Our target is an anti-sigma factor antagonist from the Phycisphaerae bacteria, or possibly one domain of it. The site is an exposed strand and the charged face of the helix beside it, and our binder is a nanobody.

Here is the target: MQNPAKGLRISSAVREGGPVVRVSGEVDLRTSPQMRDALLRVAGKTPKRLIVDLSDVSYMDSSGVGTLVEIKRLVERSGGRLVLVGLQPRVRSVFEVTQLDRFFDIAKDINDATHL

And here is the starting nanobody: QVQLQESGGGSVQAGGSLRLSCVASGSISSFNAIDWYRQAPGKQRELVAGISSRGTILYGDFVKGRFTISRDNAKNTVYLQMDSLKPEDTAVYYCAAEKRLRGGIVVRYWGHGTQVTVSS

Modelled complex:
């Protein structure tokens, strides 16, 4: 209806390794624009490293993965690096089946991501 | 010329609530986003909450559901409802307007700040 109950919760903090954006919820065609908008705001500041924490993302489809591809290209165009952390098994399988796990820098957690 | 004016700050006991307001001199829809930042003495300024022109909301990690940002375009005002306040929330709170320029350059305009003090 007019007030959907589902959406993403998105938070951020600047850590020693750069900005960390945490996304919580399910990323699909309906919600991926929220993730895109938030990540564009952070990427637009041209960080040398942008960490996207997906540990609270229980589901992601191709619209979410496509958004992350777009953000990676933007960050790299500015000389930065995009690092994904905390992929849950179901979400990680989507990356592995499409072989996009080789395209992304993926770390276990934020601490590991800050050393890439 | 961008002018931002914060109001609603003050002193409150831990567990209390405050509502901050930020009034802009122009249309707030002309900015990419309007944000609240805070800065405690000796600390770096940090994002509290932001709301984009498309309505996407972003919170600082420390907020953990205690604060709610909203906007009223007709009044050119962005609000920050702060509930369950803690002494750690004591800081000067700043309204900031973000404008995205050509080439990916981001310009930020700042208000004067309003003091929030939370006593235990």
């Amino acid at each position: 209806m007019q007030n959907p109950a589902k959406g993403l919760r998105i938070s951020s903090a600047v850590r020693e390794g750069g900005p960390v954006v945490r996304v919580s919820g399910e990323v699909d065609l309906r919600t991926s624009p929220q993730m895109r908008d938030a990540l564009l705001r952070v990427a637009g500041k041209t960080p040398k490293r942008l960490i996207v924490d997906l540990s609270d993302v229980s589901y992601m489809d191709s619209s979410g993965v496509g958004t992350l591809v777009e953000i990676k290209r933007l960050v790299e165009r500015s000389g930065g690096r995009l690092v994904l952390v905390g992929l849950q098994p179901r979400v990680r399988s989507v990356f592995e089946v499409t072989q996009l796990d080789r395209f992304f820098d993926i770390a276990k957690d934020i601490n590991d991501a800050t050393h890439l | 010329q961008v002018q931002l004016q914060e109001s609603g700050g003050g002193s409150v006991q831990a567990g209390g609530s405050l509502r901050l307001s930020c009034v802009a001199s122009g249309s707030i829809s002309s900015f990419n986003a309007i944000d609240w930042y805070r800065q405690a003495p000796g600390k770096q300024r940090e994002l509290v909450a932001g709301i984009s022109s498309r309505g996407t909301i972003l919170y600082g990690d420390f907020v953990k559901g205690r604060f709610t940002i909203s906007r009223d375009n007709a009044k050119n005002t962005v609000y920050l409802q702060m509930d369950s306040l803690k002494p750690e929330d004591t800081a000067v709170y700043y309204c900031a307007a973000e404008k995205r320029l050509r080439g990916g350059i981001v310009v930020r305009y700042w208000g004067h700040g309003t003091q929030v003090t939370v006593s235990s």

Nobody has made or assayed these binders, so every structure and binding effect you'll meet is computed. Numbering runs sequentially along each chain, with no antibody scheme.

At the outset, the binder's L58, Y59 and framework D61 lie along the target's strand, from I10 to R15. On the helix, target D37 takes hydrogen bonds from binder S52 and T56, while target R41 touches binder A33 and forms salt bridges with binder D35 and E98. This is our working design, and each mutant is built on and compared with whichever design holds that role.

We begin in CDR2 with Y59→L. This edit is predicted to leave affinity for the target about where it is. Tyrosine hydrogen-bonds to target I10 and S12 through its backbone, and leucine does the same, so the ring appears dispensable. We keep the working design.

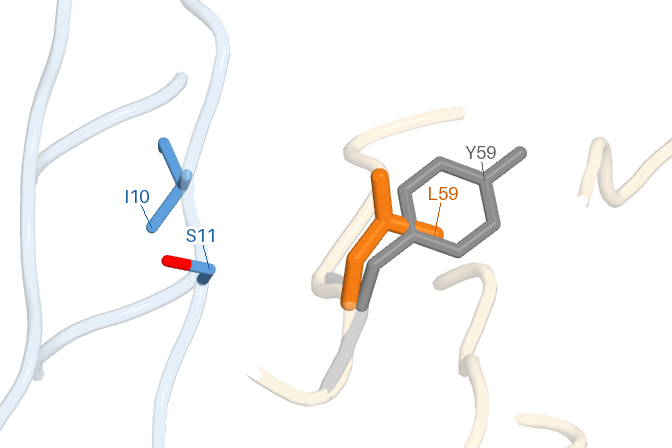
Y59→L beside target I10 and S11, with the old side chain gray, the new one orange and target residues blue. Throughout, dashed lines are the polar contacts of just the one model drawn; the discussion ignores those that don't recur across predictions.

Next come I57→V in CDR2 and R100→V in CDR3. Predicted binding by this mutant trails that of the working design. Either side chain at 57 only grazes target I10, and neither at 100 holds a lasting contact. Binder D61 stops packing against target S12, but the contacts don't tell us why. We drop both edits.

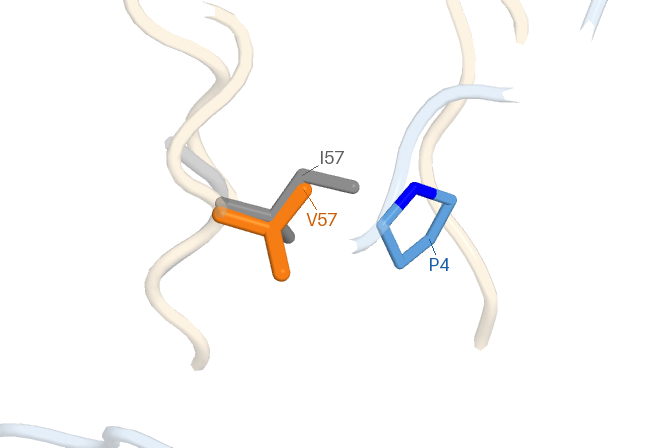
I57→V, with target P4.

With S52→E and R54→K, both in CDR2, binding is expected to fall sharply. No reliable pose emerges, so we reason from the old contacts. Lysine keeps the positive charge that R54 holds near target R36. Glutamate replaces a small hydrogen-bond donor to target D37 with a longer acid, which plausibly repels it.

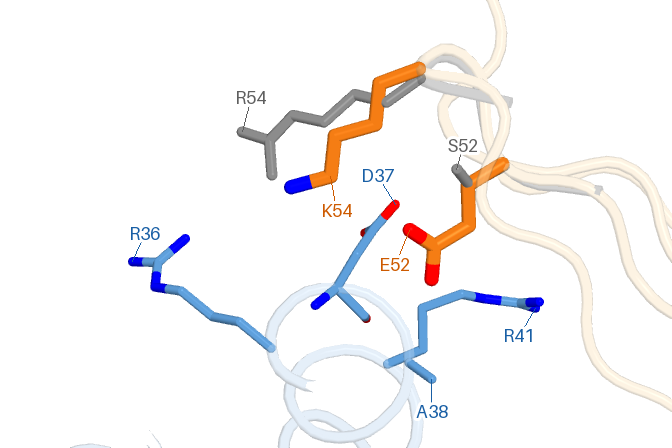
S52→E and R54→K laid onto the earlier pose, near target R36, D37, A38 and R41.

L58→F, compared with the working design, is predicted to reduce affinity greatly. Leucine in this CDR2 position nestles against target I10 and S11, whereas with phenylalanine the complex can't be modelled with confidence. This is a single edit and both residues are hydrophobic, so I'd infer that the rigid ring is too big for the space between strand and helix.

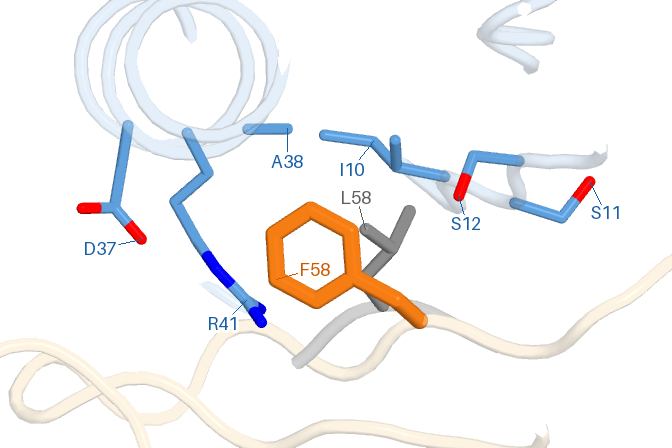
L58→F among target I10, S11, S12, D37, A38 and R41.

So here's the deal with R54→Y, T56→H and R100→Y: the mutant is predicted to bind far worse. Its placement is uncertain. Binder T56 normally rests against target Q34 and D37 and hydrogen-bonds to the latter, a fit that histidine may not reproduce. With three rings arriving together, though, we can't single one out.

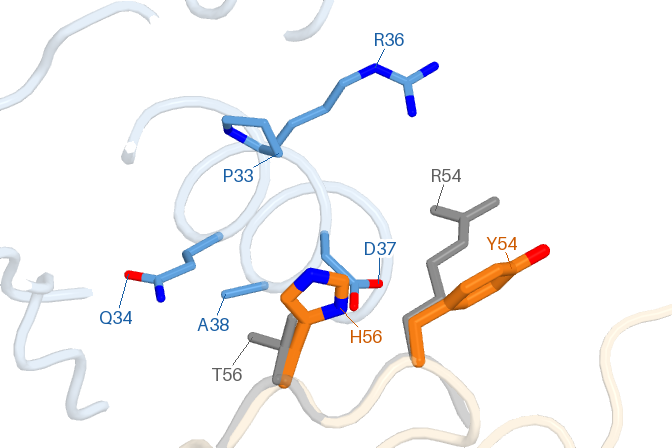
T56→H and R54→Y laid onto the earlier pose, near target P33, Q34, R36 and D37.

Now take D35→Y in CDR1 with S52→L. Together they sharply lower the binder's computed affinity. They leave no dependable pose, and they remove both the acid that pairs with target R41 and a hydroxyl that bonds to target D37. Larger, greasier side chains probably make poor partners for those charges.

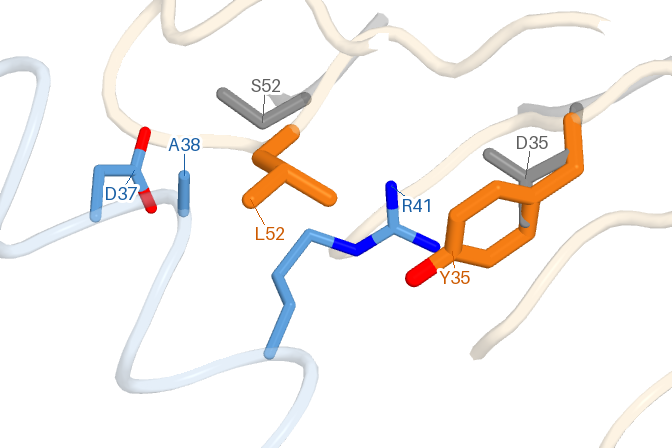
D35→Y and S52→L laid onto the earlier pose, near target D37, A38 and R41.

For S52→Y with R100→K, predicted binding falls far short of the working design's. Again the pose is unresolved. The edit at 100 conserves charge at a position with no regular contact, so suspicion falls on 52. Tyrosine has a hydroxyl too, but carries it much farther out than serine, probably overshooting target D37.

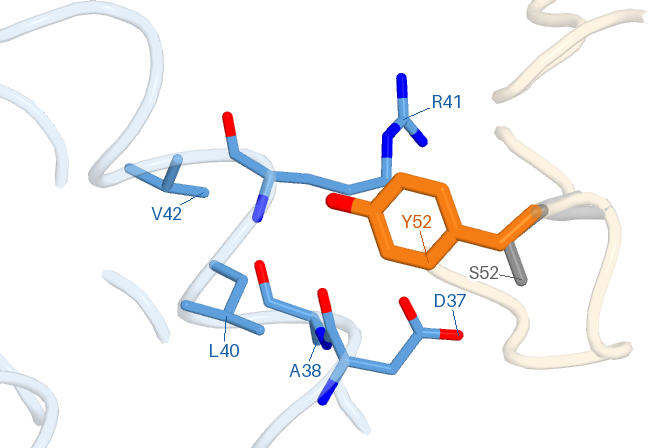
S52→Y laid onto the earlier pose, near target D37, A38, L40, R41 and V42.

Once we combine N32→D in CDR1 with G50→W in CDR2, binding is expected to drop steeply. Both original residues just brush target R41, and the mutant has no convincing placement. An acid near arginine sounds attractive, but tryptophan in place of glycine could crowd R41 and its salt bridges. We can't separate the two effects.

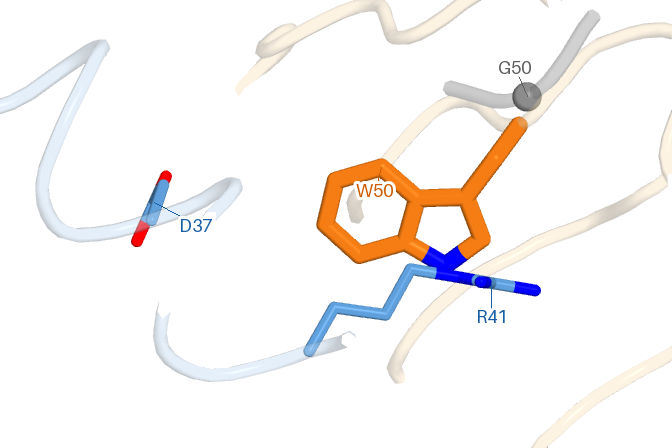
G50→W beside target D37 and R41.

L58→T, E98→D and R100→H are together predicted to weaken affinity greatly. We have no trustworthy pose to inspect. Threonine offers target I10 and S11 less hydrophobic surface than leucine does. In CDR3, aspartate keeps the charge of E98 but is one carbon shorter, and may fall short of target R41. Either could matter.

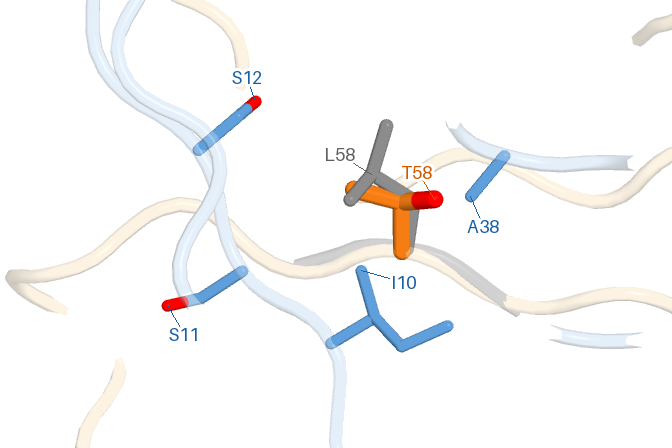
L58→T laid onto the earlier pose, near target I10, S11, S12 and A38.

What about T56→D with Y59→L? The prediction is much weaker binding. The pose is uncertain, but we've seen Y59→L tolerated alone, which points to the binder's position 56. Aspartate there trades a hydrogen-bond donor for a negative charge right beside target D37, so repulsion is a likely cause.

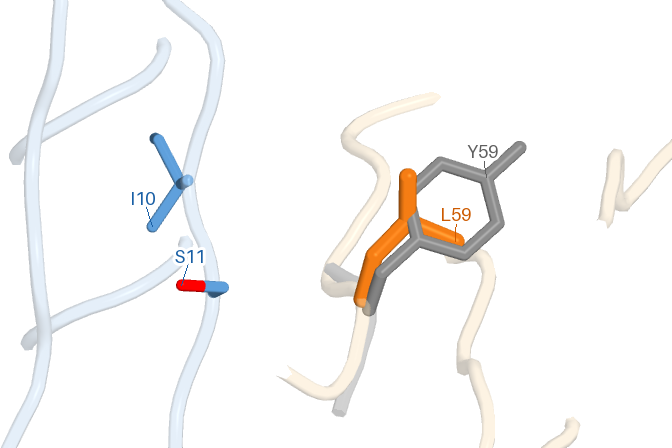
Y59→L laid onto the earlier pose, near target I10 and S11.

Within the binder, D35→Q, T56→L and I57→P bring a large drop in predicted affinity. No clear binding arrangement remains. Glutamine can't form the salt bridge to target R41, leucine can't hydrogen-bond to target D37, and proline may distort the CDR2 backbone. Any of these could contribute, and we still have our starting sequence as the working design.

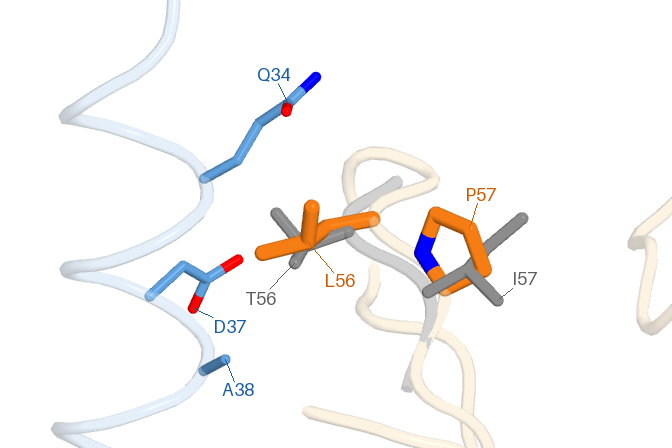
T56→L and I57→P laid onto the earlier pose, near target Q34, D37 and A38.

Now I57→E on its own. Predicted binding by this mutant surpasses that of the working design. Glutamate, like isoleucine before it, makes only glancing contact with target I10, so the contacts don't explain the gain. We carry E57 forward in a new working design.

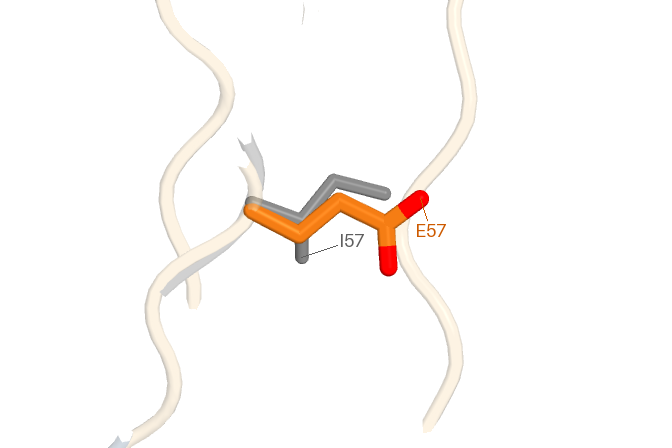
I57→E, with no target residue close enough to be drawn.

With E57→L and, in CDR3, R108→D, binding is expected to increase. Position 57 still only skims target I10. But binder R108 sits near two like charges, target R41 and K45, and aspartate replaces that repulsion with a salt bridge to K45. Binder E98 now pairs with K45 as well and packs against R41, while binder V106 gains a backbone hydrogen bond to target G44. Charge reversal is the natural explanation, though it isn't tried alone. Both edits join the working design.

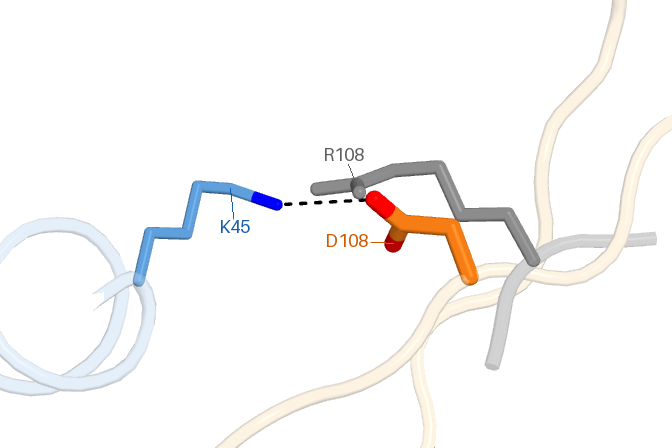
R108→D beside target K45.

R54→Y with G103→V, compared with that design, is predicted to cut affinity severely. By now binder R54 forms a salt bridge with target D37, and tyrosine gives that up to lean on target P33. In CDR3, the backbone of G103 hydrogen-bonds to target R77, whereas valine merely brushes target L40 and L74. Binder V106 also loses its packing against target K45. Light nonpolar contacts seem a poor exchange for those polar ones, and we keep neither edit.

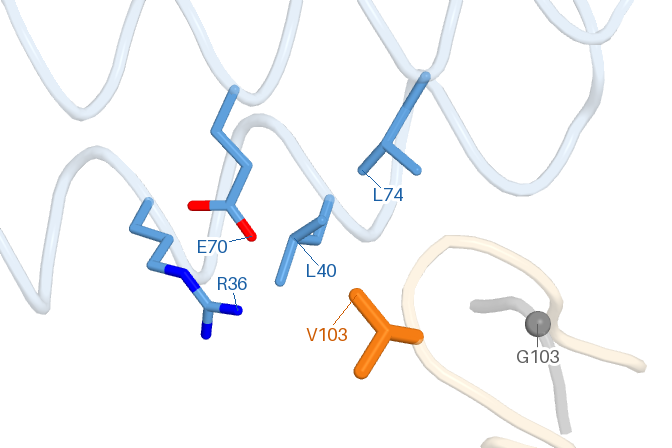
G103→V, with the old binder laid onto the new pose, near target R36, L40, E70 and L74.

Here's the deal with L58→W and G104→Y: modelled binding is far worse. The mutant finds no secure pose. Leucine packs along target I10, S11 and S12, and tryptophan is bulkier still than the phenylalanine we tried there. Tyrosine might also crowd CDR3, where glycine lightly touches target G44. We set both aside.

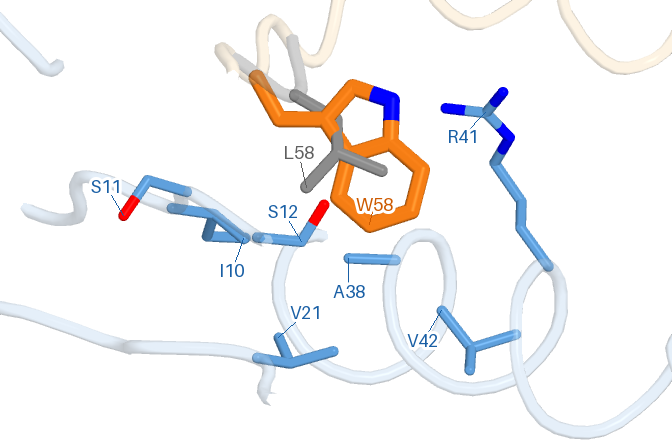
L58→W among target I10, S11, S12, V21, A38, R41 and V42.

Next, L58→I comes with two CDR3 edits, K99→L and V106→F. Together they increase the binder's predicted affinity. Isoleucine keeps target I10 and S11 and trades S12 for A38, touching both strand and helix without adding bulk. Phenylalanine keeps valine's backbone bond to target G44 and its packing on G44 and K45, and also reaches R41. Binder E98 adds packing against K45, while position 99 has no persistent contact either way. We can't apportion the credit, and all three edits go into the working design.

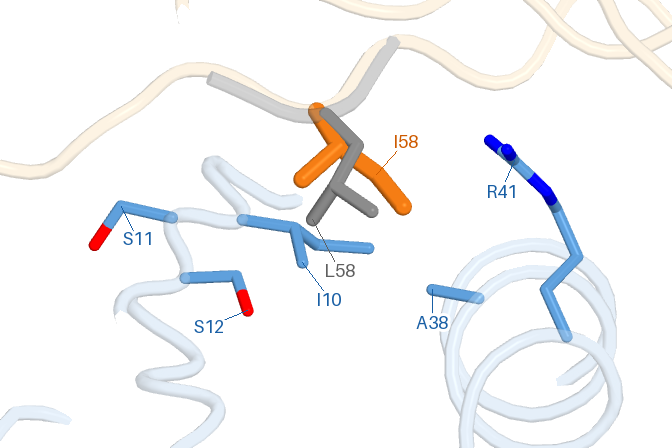
L58→I among target I10, S11, S12, A38 and R41.

Now F106→T. Predicted binding by this mutant resembles that of the working design. Yet threonine only grazes target K45, losing phenylalanine's packing and the backbone bond to G44, and binder E98 no longer packs on K45. The contacts don't explain that tolerance, but it suggests the ring isn't essential. We keep F106.

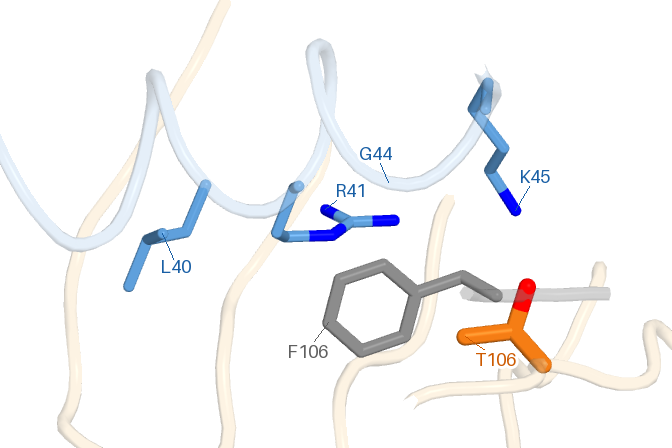
F106→T beside target L40, R41, G44 and K45.

So the best design carries I57→L, L58→I, K99→L, V106→F and R108→D. It is predicted to bind far better than our starting nanobody, with a confidently modelled interface.

Here is its sequence: QVQLQESGGGSVQAGGSLRLSCVASGSISSFNAIDWYRQAPGKQRELVAGISSRGTLIYGDFVKGRFTISRDNAKNTVYLQMDSLKPEDTAVYYCAAELRLRGGIFVDYWGHGTQVTVSS

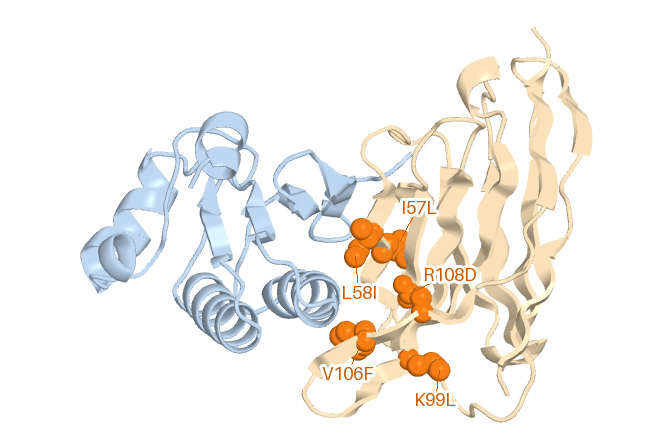
The whole final complex, with the target pale blue, the binder pale orange and side chains that differ from the start as orange spheres.

What does this target want? The predictions favor acids facing its basic patch: binder D35 for target R41, E98 for both R41 and K45, and D108 for K45. Around target D37, they favor small hydroxyl donors at binder 52 and 56, with arginine at 54. Every mutant that puts an acid or a bulkier residue at 52 or 56 fares badly, although each carries other edits too.

Along the target's strand, the predictions favor backbone pairing through binder 59 and 61, with D61 also reaching target R15, and a medium-sized aliphatic side chain, leucine or isoleucine, at 58. There is more freedom in the side chains at 59 and 106. What they argue against is a ring at 58, likely crowding near target D37 and R41, and a like charge facing either the acid or the bases on that helix.